Researcher: The target is a fascin domain protein from Eubacteriales: MSFMGARVVVKASNGEYLCIKESDALLTSGMYDETRNDIIFTVPAALSGAYIQTHTRDLLSIADDGLLRIKSNKESITNNETFDFICLGMNKVAIRAHNGKFVSYQKDNNRKLYAASDTIGPNEVFEVIVIFR

The starting minibinder is: MKKLLEEFLNGEKISPKVRELIEKAIEKAAKKMKARGSNSDDEYANIFLYELHEYYEKLPDEYRKEFIEVVKKMMKYGGKNKGLVANVIFR

Predicted complex (target, then binder):
């Protein structure tokens, strides 16, 4: 699976970056550097119905319980791979999954993220930072 | 926001190739904003930045350095005049 888009990092309000590890999407405390691809994603020039592609060309997806995970590009695409970016001002966004919930991180969830919040608080605010290499 | 970016381009010395791509990104973002029914400057800025990156990825290497320098100036111009706020990292 391949599609065009902007190369970005996704930074949570706690200063950590969204990264991938095998099939998991996690927050990491590691800093951005040019050799680190596990925190690089591709997003289309769209704020609605957007796919978020990993550096491995797979897609971010939500599970039935809202867990943010990686779907292999060899699998069929469903609505679970579509997200809306809600602009909050000052380069901040909330990310709403197809289940209608906002992507959220919780300090005690082993750095995992869930599309589980009905509201936008600090744990649902992200910066999507475009990288020109 | 569109008018602000057009003012910037009219005041800059830019090669035809780089100017063409930035103008395409401006117009494409404007069309997407119209389709969304949105007047949000924040939404425009995000869509524009994503469009701009898409064109950058297709740009021949010989124009990339100029493109980056123009984008840096554009972000400063927009920030000074209308609060164009862009989350960007330049390599």
């Amino acid at each position: 699976m391949s599609f065009m888009g902007a190369r970005v990092v996704v930074k949570a309000s706690n200063g950590e970056y969204l990264c991938i590890k095998e099939s998991d999407a996690l927050l990491t405390s590691g800093m951005y550097d040019e050799t680190r691809n596990d925190i690089i994603f591709t997003v289309p020039a769209a704020l609605s119905g957007a796919y978020i592609q990993t550096h491995t060309r797979d897609l971010l997806s939500i599970a039935d319980d809202g867990l943010l995970r990686i779907k292999s590009n060899k699998e069929s695409i469903t609505n679970n791979e579509t997200f809306d970016f809600i602009c909050l001002g000052m380069n901040k966004v909330a990310i709403r999954a197809h289940n209608g919930k906002f992507v959220s991180y919780q300090k005690d969830n082993n750095r995992k993220l869930y599309a589980a919040s009905d509201t936008i608080g600090p744990n649902e605010v992200f910066e999507v930072i475009v990288i020109f290499r | 926001m569109k008018k602000l970016l057009e003012e910037f381009l009219n005041g800059e010395k830019i090669s035809p190739k780089v100017r063409e791509l930035i103008e395409k990104a401006i117009e494409k973002a404007a069309k997407k904003m119209k389709a969304r029914g949105s007047n949000s400057d924040d939404e425009y800025a995000n869509i524009f930045l994503y469009e701009l990156h898409e064109y950058y990825e297709k740009l021949p290497d010989e124009y990339r350095k100029e493109f980056i320098e123009v984008v840096k100036k554009m972000m400063k111009y927009g920030g000074k005049n209308k609060g164009l706020v862009a989350n960007v990292i330049f390599r």

Modeller: Every structure and effect on binding here is a model's prediction, plausible but unmeasured.

Researcher: The first variant gives the binder histidine in place of Tyr56, which touches target Phe132 and Arg133, and valine in place of Phe90, which touches Phe132.

Modeller: It outperforms the start in silico and becomes the current lead. His56 keeps Phe132, Val90 only grazes it, and binder Leu52 and Ile68 now reach Phe132 and Arg133, respectively. Smaller side chains may let the helices settle closer.

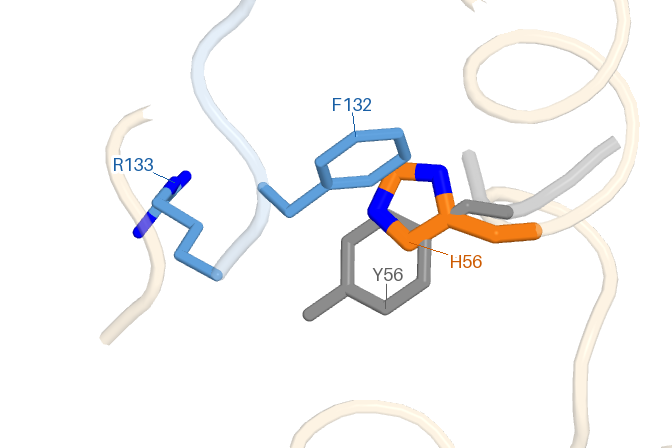
Histidine in place of Tyr56 near Phe132 and Arg133, with the old side chain gray, the new orange and target residues blue. Only one of the repeated predictions is pictured each time, with dashes for its possible hydrogen bonds; the discussion ignores those that don't recur across predictions.

Researcher: What about aspartate in place of Glu57, which forms a salt bridge with target Arg7?

Modeller: That underperforms in silico. The bridge survives, but binder His53 loses a hydrogen bond to Arg7's backbone. Perhaps the shorter acid strains the fit.

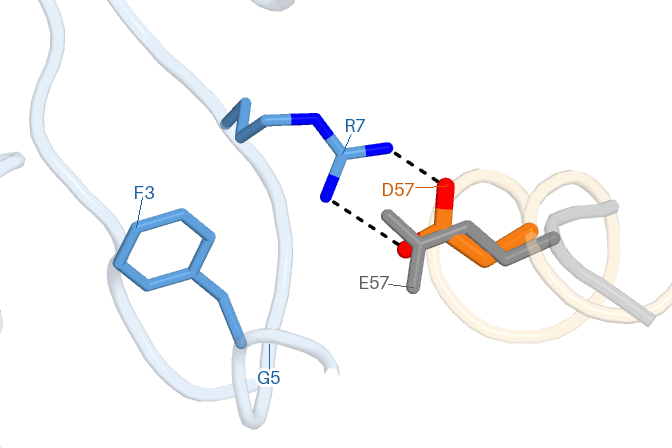
Aspartate in place of Glu57, near target Gly5 and Arg7.

Researcher: And asparagine in place of Arg36, with lysine in place of Glu54? Arg36 contacts target Leu47 and Ser48; Glu54 contacts Gly5 and Ala45's backbone.

Modeller: The pair underperforms badly in silico. No reliable placement emerges, so contacts cannot explain why.

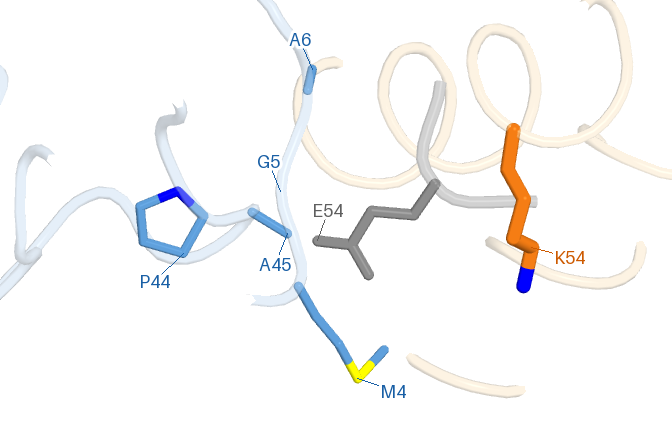
Lysine in place of Glu54, near target Gly5 and Ala45.

Researcher: Next is leucine in place of Tyr50, which lies against target Ala6, Val43, Ala45, Val128 and Val130, plus lysine in place of Asn87, which contacts Asn91 and Val130's backbone.

Modeller: This outperforms the current lead in silico, and both carry forward. Leu50 touches target Ala6, Ala45 and Leu47, Lys87 forms a salt bridge with Glu127, and the binder's third helix gains contact with Met90. Either the compact nonpolar fit or the charge pairing could help.

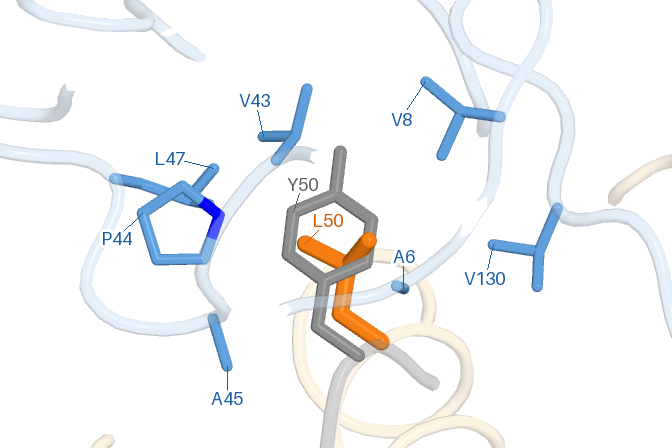
Leucine in place of Tyr50, near target Ala6, Ala45 and Leu47.

Researcher: Binder Leu49 and Leu52 both touch target Phe132. How about glutamine in place of Leu49 and valine in place of Leu52?

Modeller: In silico, they underperform by a wide margin. Gln49 hydrogen-bonds to target Asn91 instead. Val52 keeps Phe132, but binder Phe67 loses it, suggesting a loosened hydrophobic cluster around that ring.

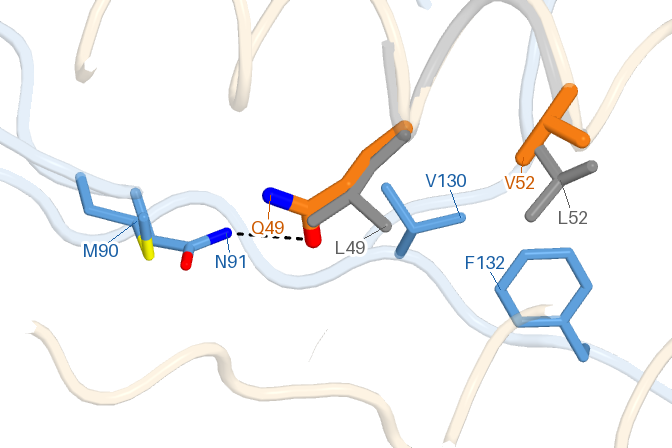
Glutamine in place of Leu49 and valine in place of Leu52, near target Asn91 and Phe132.

Researcher: Consider aspartate in place of Glu54, beside target Gly5 and Ala45, and leucine in place of Ile89, which touches Tyr32, Ile129 and Ile131 and pairs backbones with Val130 and Phe132.

Modeller: The variant underperforms in silico. Asp54 makes no lasting contact, and Leu89 shifts toward target Glu34 and Arg133, losing Ile129 and the Val130 bond. Isoleucine's branching may better suit this strand-like pairing, though either substitution could be responsible.

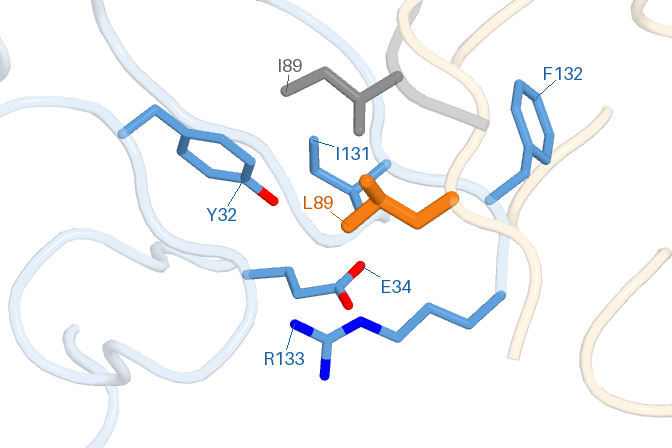
Leucine in place of Ile89, with the old binder laid onto the new pose, near target Tyr32, Ile131 and Phe132.

Researcher: What of lysine in place of His56, which touches target Phe132, with tyrosine in place of Ile68, which touches Phe132 and Arg133?

Modeller: Together they underperform heavily in silico. Both hydrogen-bond to Arg133's backbone, but Lys56 leaves Phe132 and sits near the positive target Arg7. Repulsion or tyrosine's bulk may outweigh those bonds.

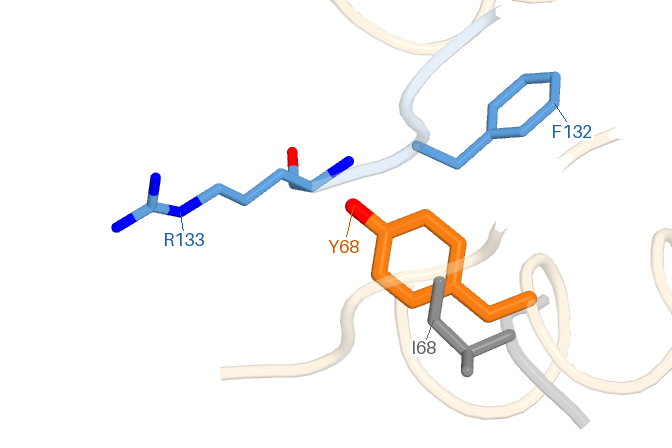
Tyrosine in place of Ile68, near target Phe132 and Arg133.

Researcher: And just arginine in place of Ile68, against those same two target residues?

Modeller: Arginine outperforms isoleucine in silico and joins the current lead. It keeps both contacts and hydrogen-bonds to Arg133's backbone, while binder Arg91 gains a salt bridge with target Glu34. A flexible, positive side chain plausibly suits the end of the target chain.

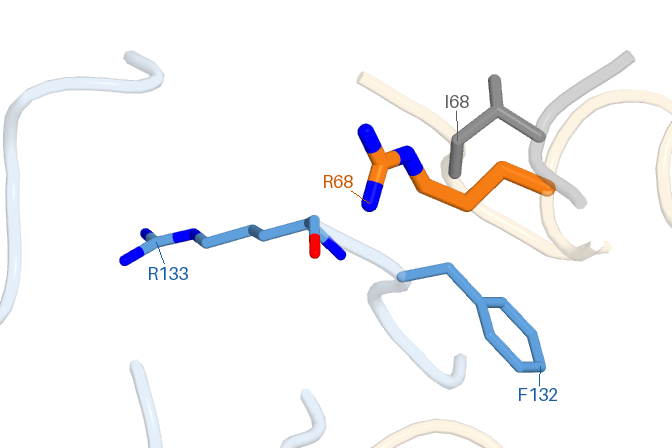
Arginine in place of Ile68, near target Phe132 and Arg133.

Researcher: How does leucine in place of Glu6 fare? That glutamate, in the binder's first helix, has no consistent target contact.

Modeller: It underperforms sharply in silico. Leu6 makes none either, although some binder contacts with target Met90 disappear. The effect is presumably indirect; the contacts leave its size unexplained.

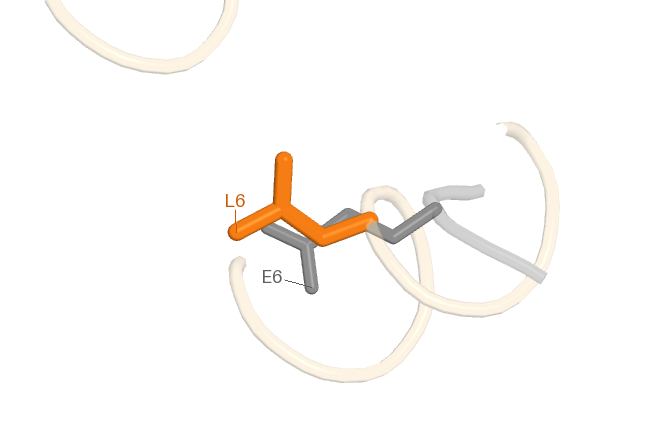
Leucine in place of Glu6, with no target residue close enough to draw.

Researcher: Binder Val85 and Ala86 rest against target Met90. What happens with tryptophan in place of Val85 and serine in place of Ala86?

Modeller: The result greatly underperforms in silico. Trp85 only brushes Met90, and Ser86 hydrogen-bonds to target Asn91 instead. Lost nonpolar contact or awkward bulk may be the cost.

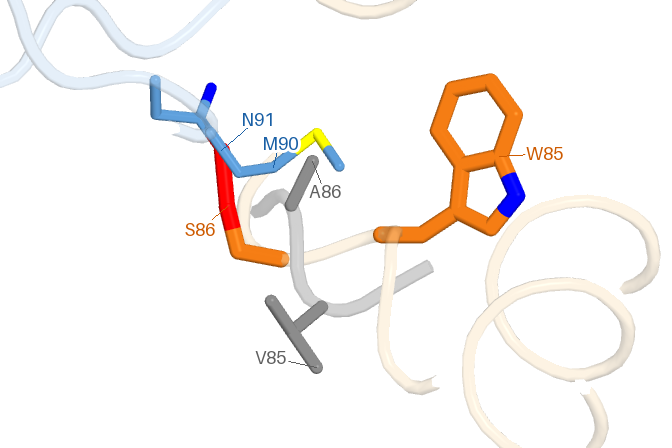
Serine in place of Ala86 and tryptophan in place of Val85, near target Met90 and Asn91.

Researcher: Now valine in place of Leu52, beside target Phe132, comes with threonine in place of Arg91, which bridges to Glu34, touches Arg133 and bonds to Phe132's backbone.

Modeller: In silico, this underperforms the current lead. Thr91 keeps the backbone pairing but loses the salt bridge. Binder Phe67 again leaves Phe132, as in the earlier Val52 variant, so valine may be too short to support that cluster.

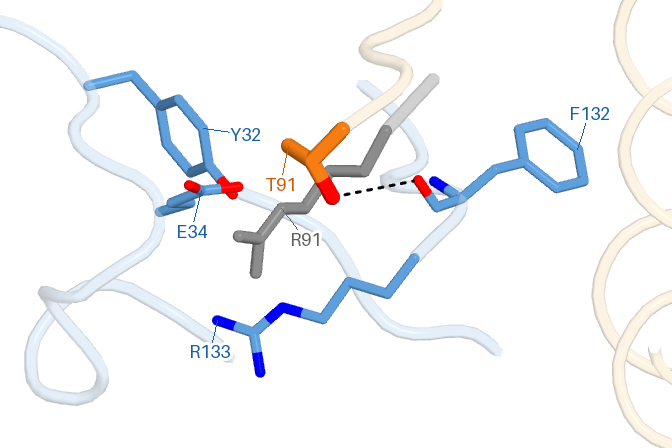
Threonine in place of Arg91, near target Tyr32, Glu34 and Phe132.

Researcher: What about isoleucine in place of Glu54, which touches target Gly5, and asparagine in place of Val85, which touches Met90?

Modeller: They outperform the current lead in silico, and both stay. Ile54 covers target Gly5 and Ala6, while Asn85 hardly reaches Met90. A nonpolar side chain probably suits that small, uncharged patch, though neither substitution appears alone.

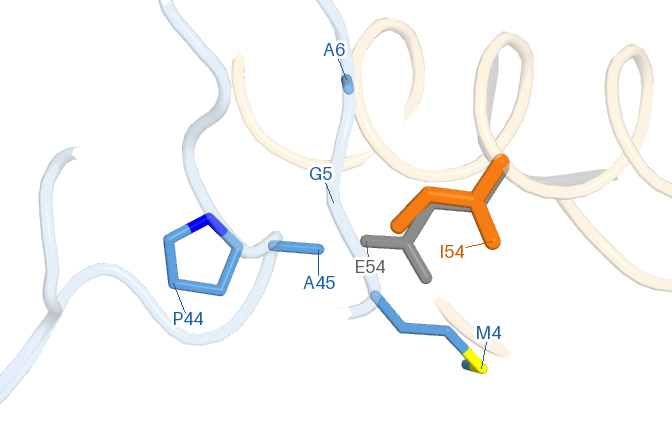
Isoleucine in place of Glu54, near target Gly5 and Ala6.

Researcher: Take alanine in place of His53, which contacts target Ala6, Arg7, Val130, Ile131 and Phe132, and glycine in place of Arg91, which contacts Tyr32, Glu34, Phe132 and Arg133.

Modeller: It performs comparably in silico, so the current lead stands. Ala53 retains only Ala6 and Phe132, and Gly91 only its backbone bond to Phe132. New contacts from binder His56 and Arg64 to target Arg133 may compensate.

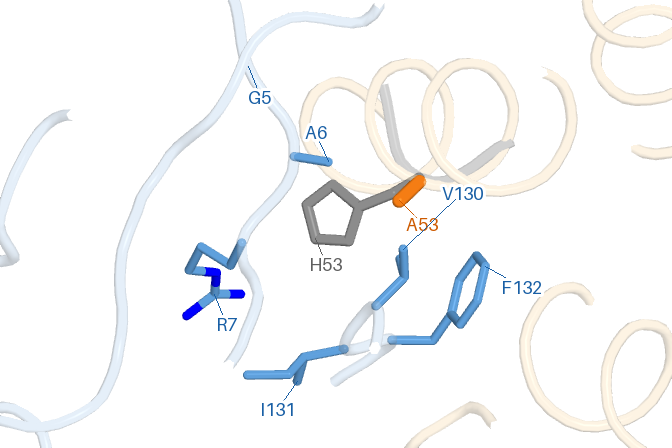
Alanine in place of His53, near target Ala6, Arg7 and Phe132.

Researcher: And glycine in place of Arg91 again, with lysine in place of Arg68, which contacts target Phe132 and Arg133?

Modeller: The variant roughly ties in silico and is not kept. Lys68 loses Phe132 but preserves the bond to Arg133's backbone. Gly91 again keeps its backbone pairing, so the salt bridge to target Glu34 looks dispensable.

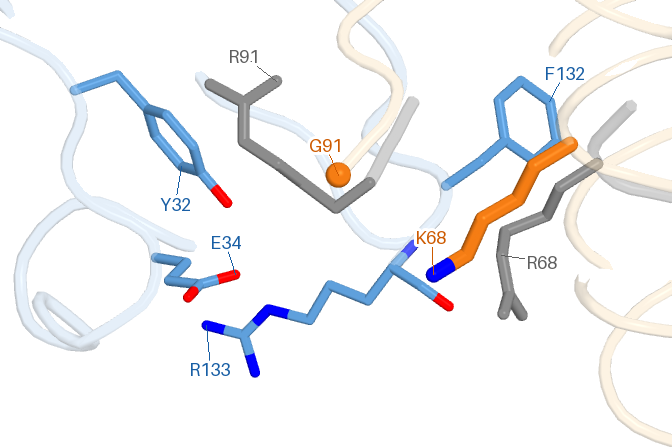
Glycine in place of Arg91 and lysine in place of Arg68, near target Glu34, Phe132 and Arg133.

Researcher: How about proline in place of Asp42, which touches target Gly89 and Met90, plus lysine in place of Arg64, which has no stable contact?

Modeller: Performance in silico is about level, leaving the current lead unchanged. Pro42 keeps both contacts, and Lys64 makes none. Proline is often tolerated near a helix's start, as here.

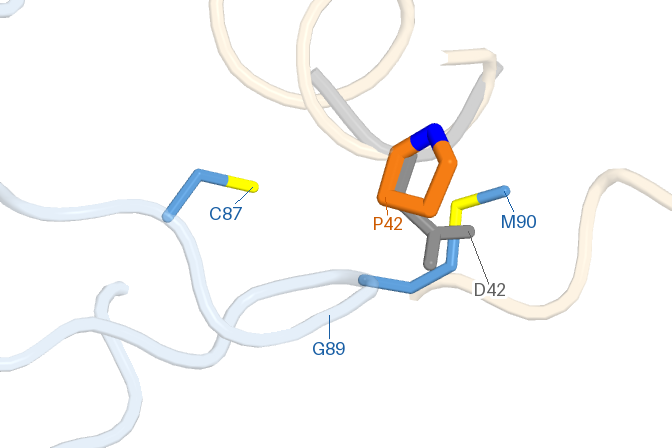
Proline in place of Asp42, near target Gly89 and Met90.

Researcher: And proline in place of Asp42 alone, beside the same target residues?

Modeller: It too matches the current lead in silico without replacing it. Both contacts persist, though binder Asn46 loses target Met90. The acid seems unnecessary here.

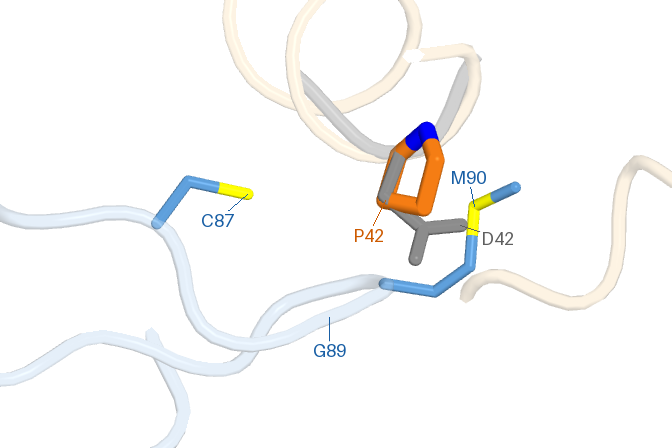
Proline in place of Asp42 alone, near target Cys87, Gly89 and Met90.

Researcher: Which design is best overall?

Modeller: The one carrying Leu50, Ile54, His56, Arg68, Asn85, Lys87 and Val90. It far outperforms the start in silico, with a confidently predicted interface: MKKLLEEFLNGEKISPKVRELIEKAIEKAAKKMKARGSNSDDEYANIFLLELHIYHEKLPDEYRKEFREVVKKMMKYGGKNKGLNAKVIVR

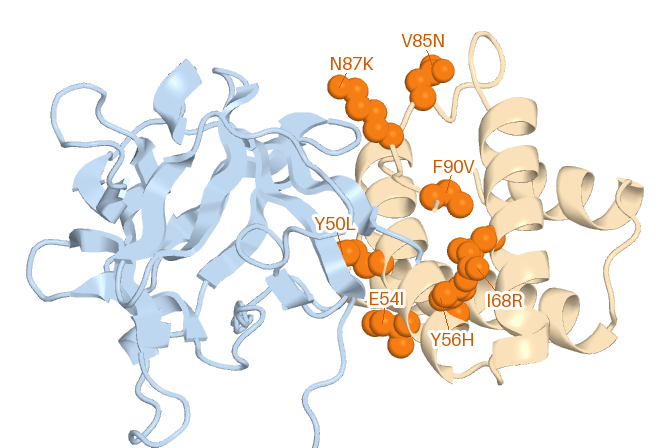
The final complex, with the target pale blue, the binder pale orange and changed side chains as orange spheres.

Researcher: What does this target want from a binder?

Modeller: The predictions favor enclosing target Phe132 with nonpolar or ring-bearing side chains: binder Leu52, His56, Phe67, Val71, Val88 and Val90. The binder's tail pairs backbones with target Val130 and Phe132, with isoleucine at binder position 89, while side chains at 53 and 91 appear negotiable.

They also favor aliphatic residues at binder positions 50 and 54 over target Ala6, and alanine at 86 against Met90. Charges belong at the edges: binder Glu57 for target Arg7, Lys87 for Glu127, and arginine or lysine at 68 for Arg133's backbone.

Avoid shortening binder Glu57 or putting leucine in place of Glu6. More tentatively, since they come from paired substitutions, avoid glutamine at binder position 49, valine at 52, lysine at 54 or 56, and tryptophan at 85.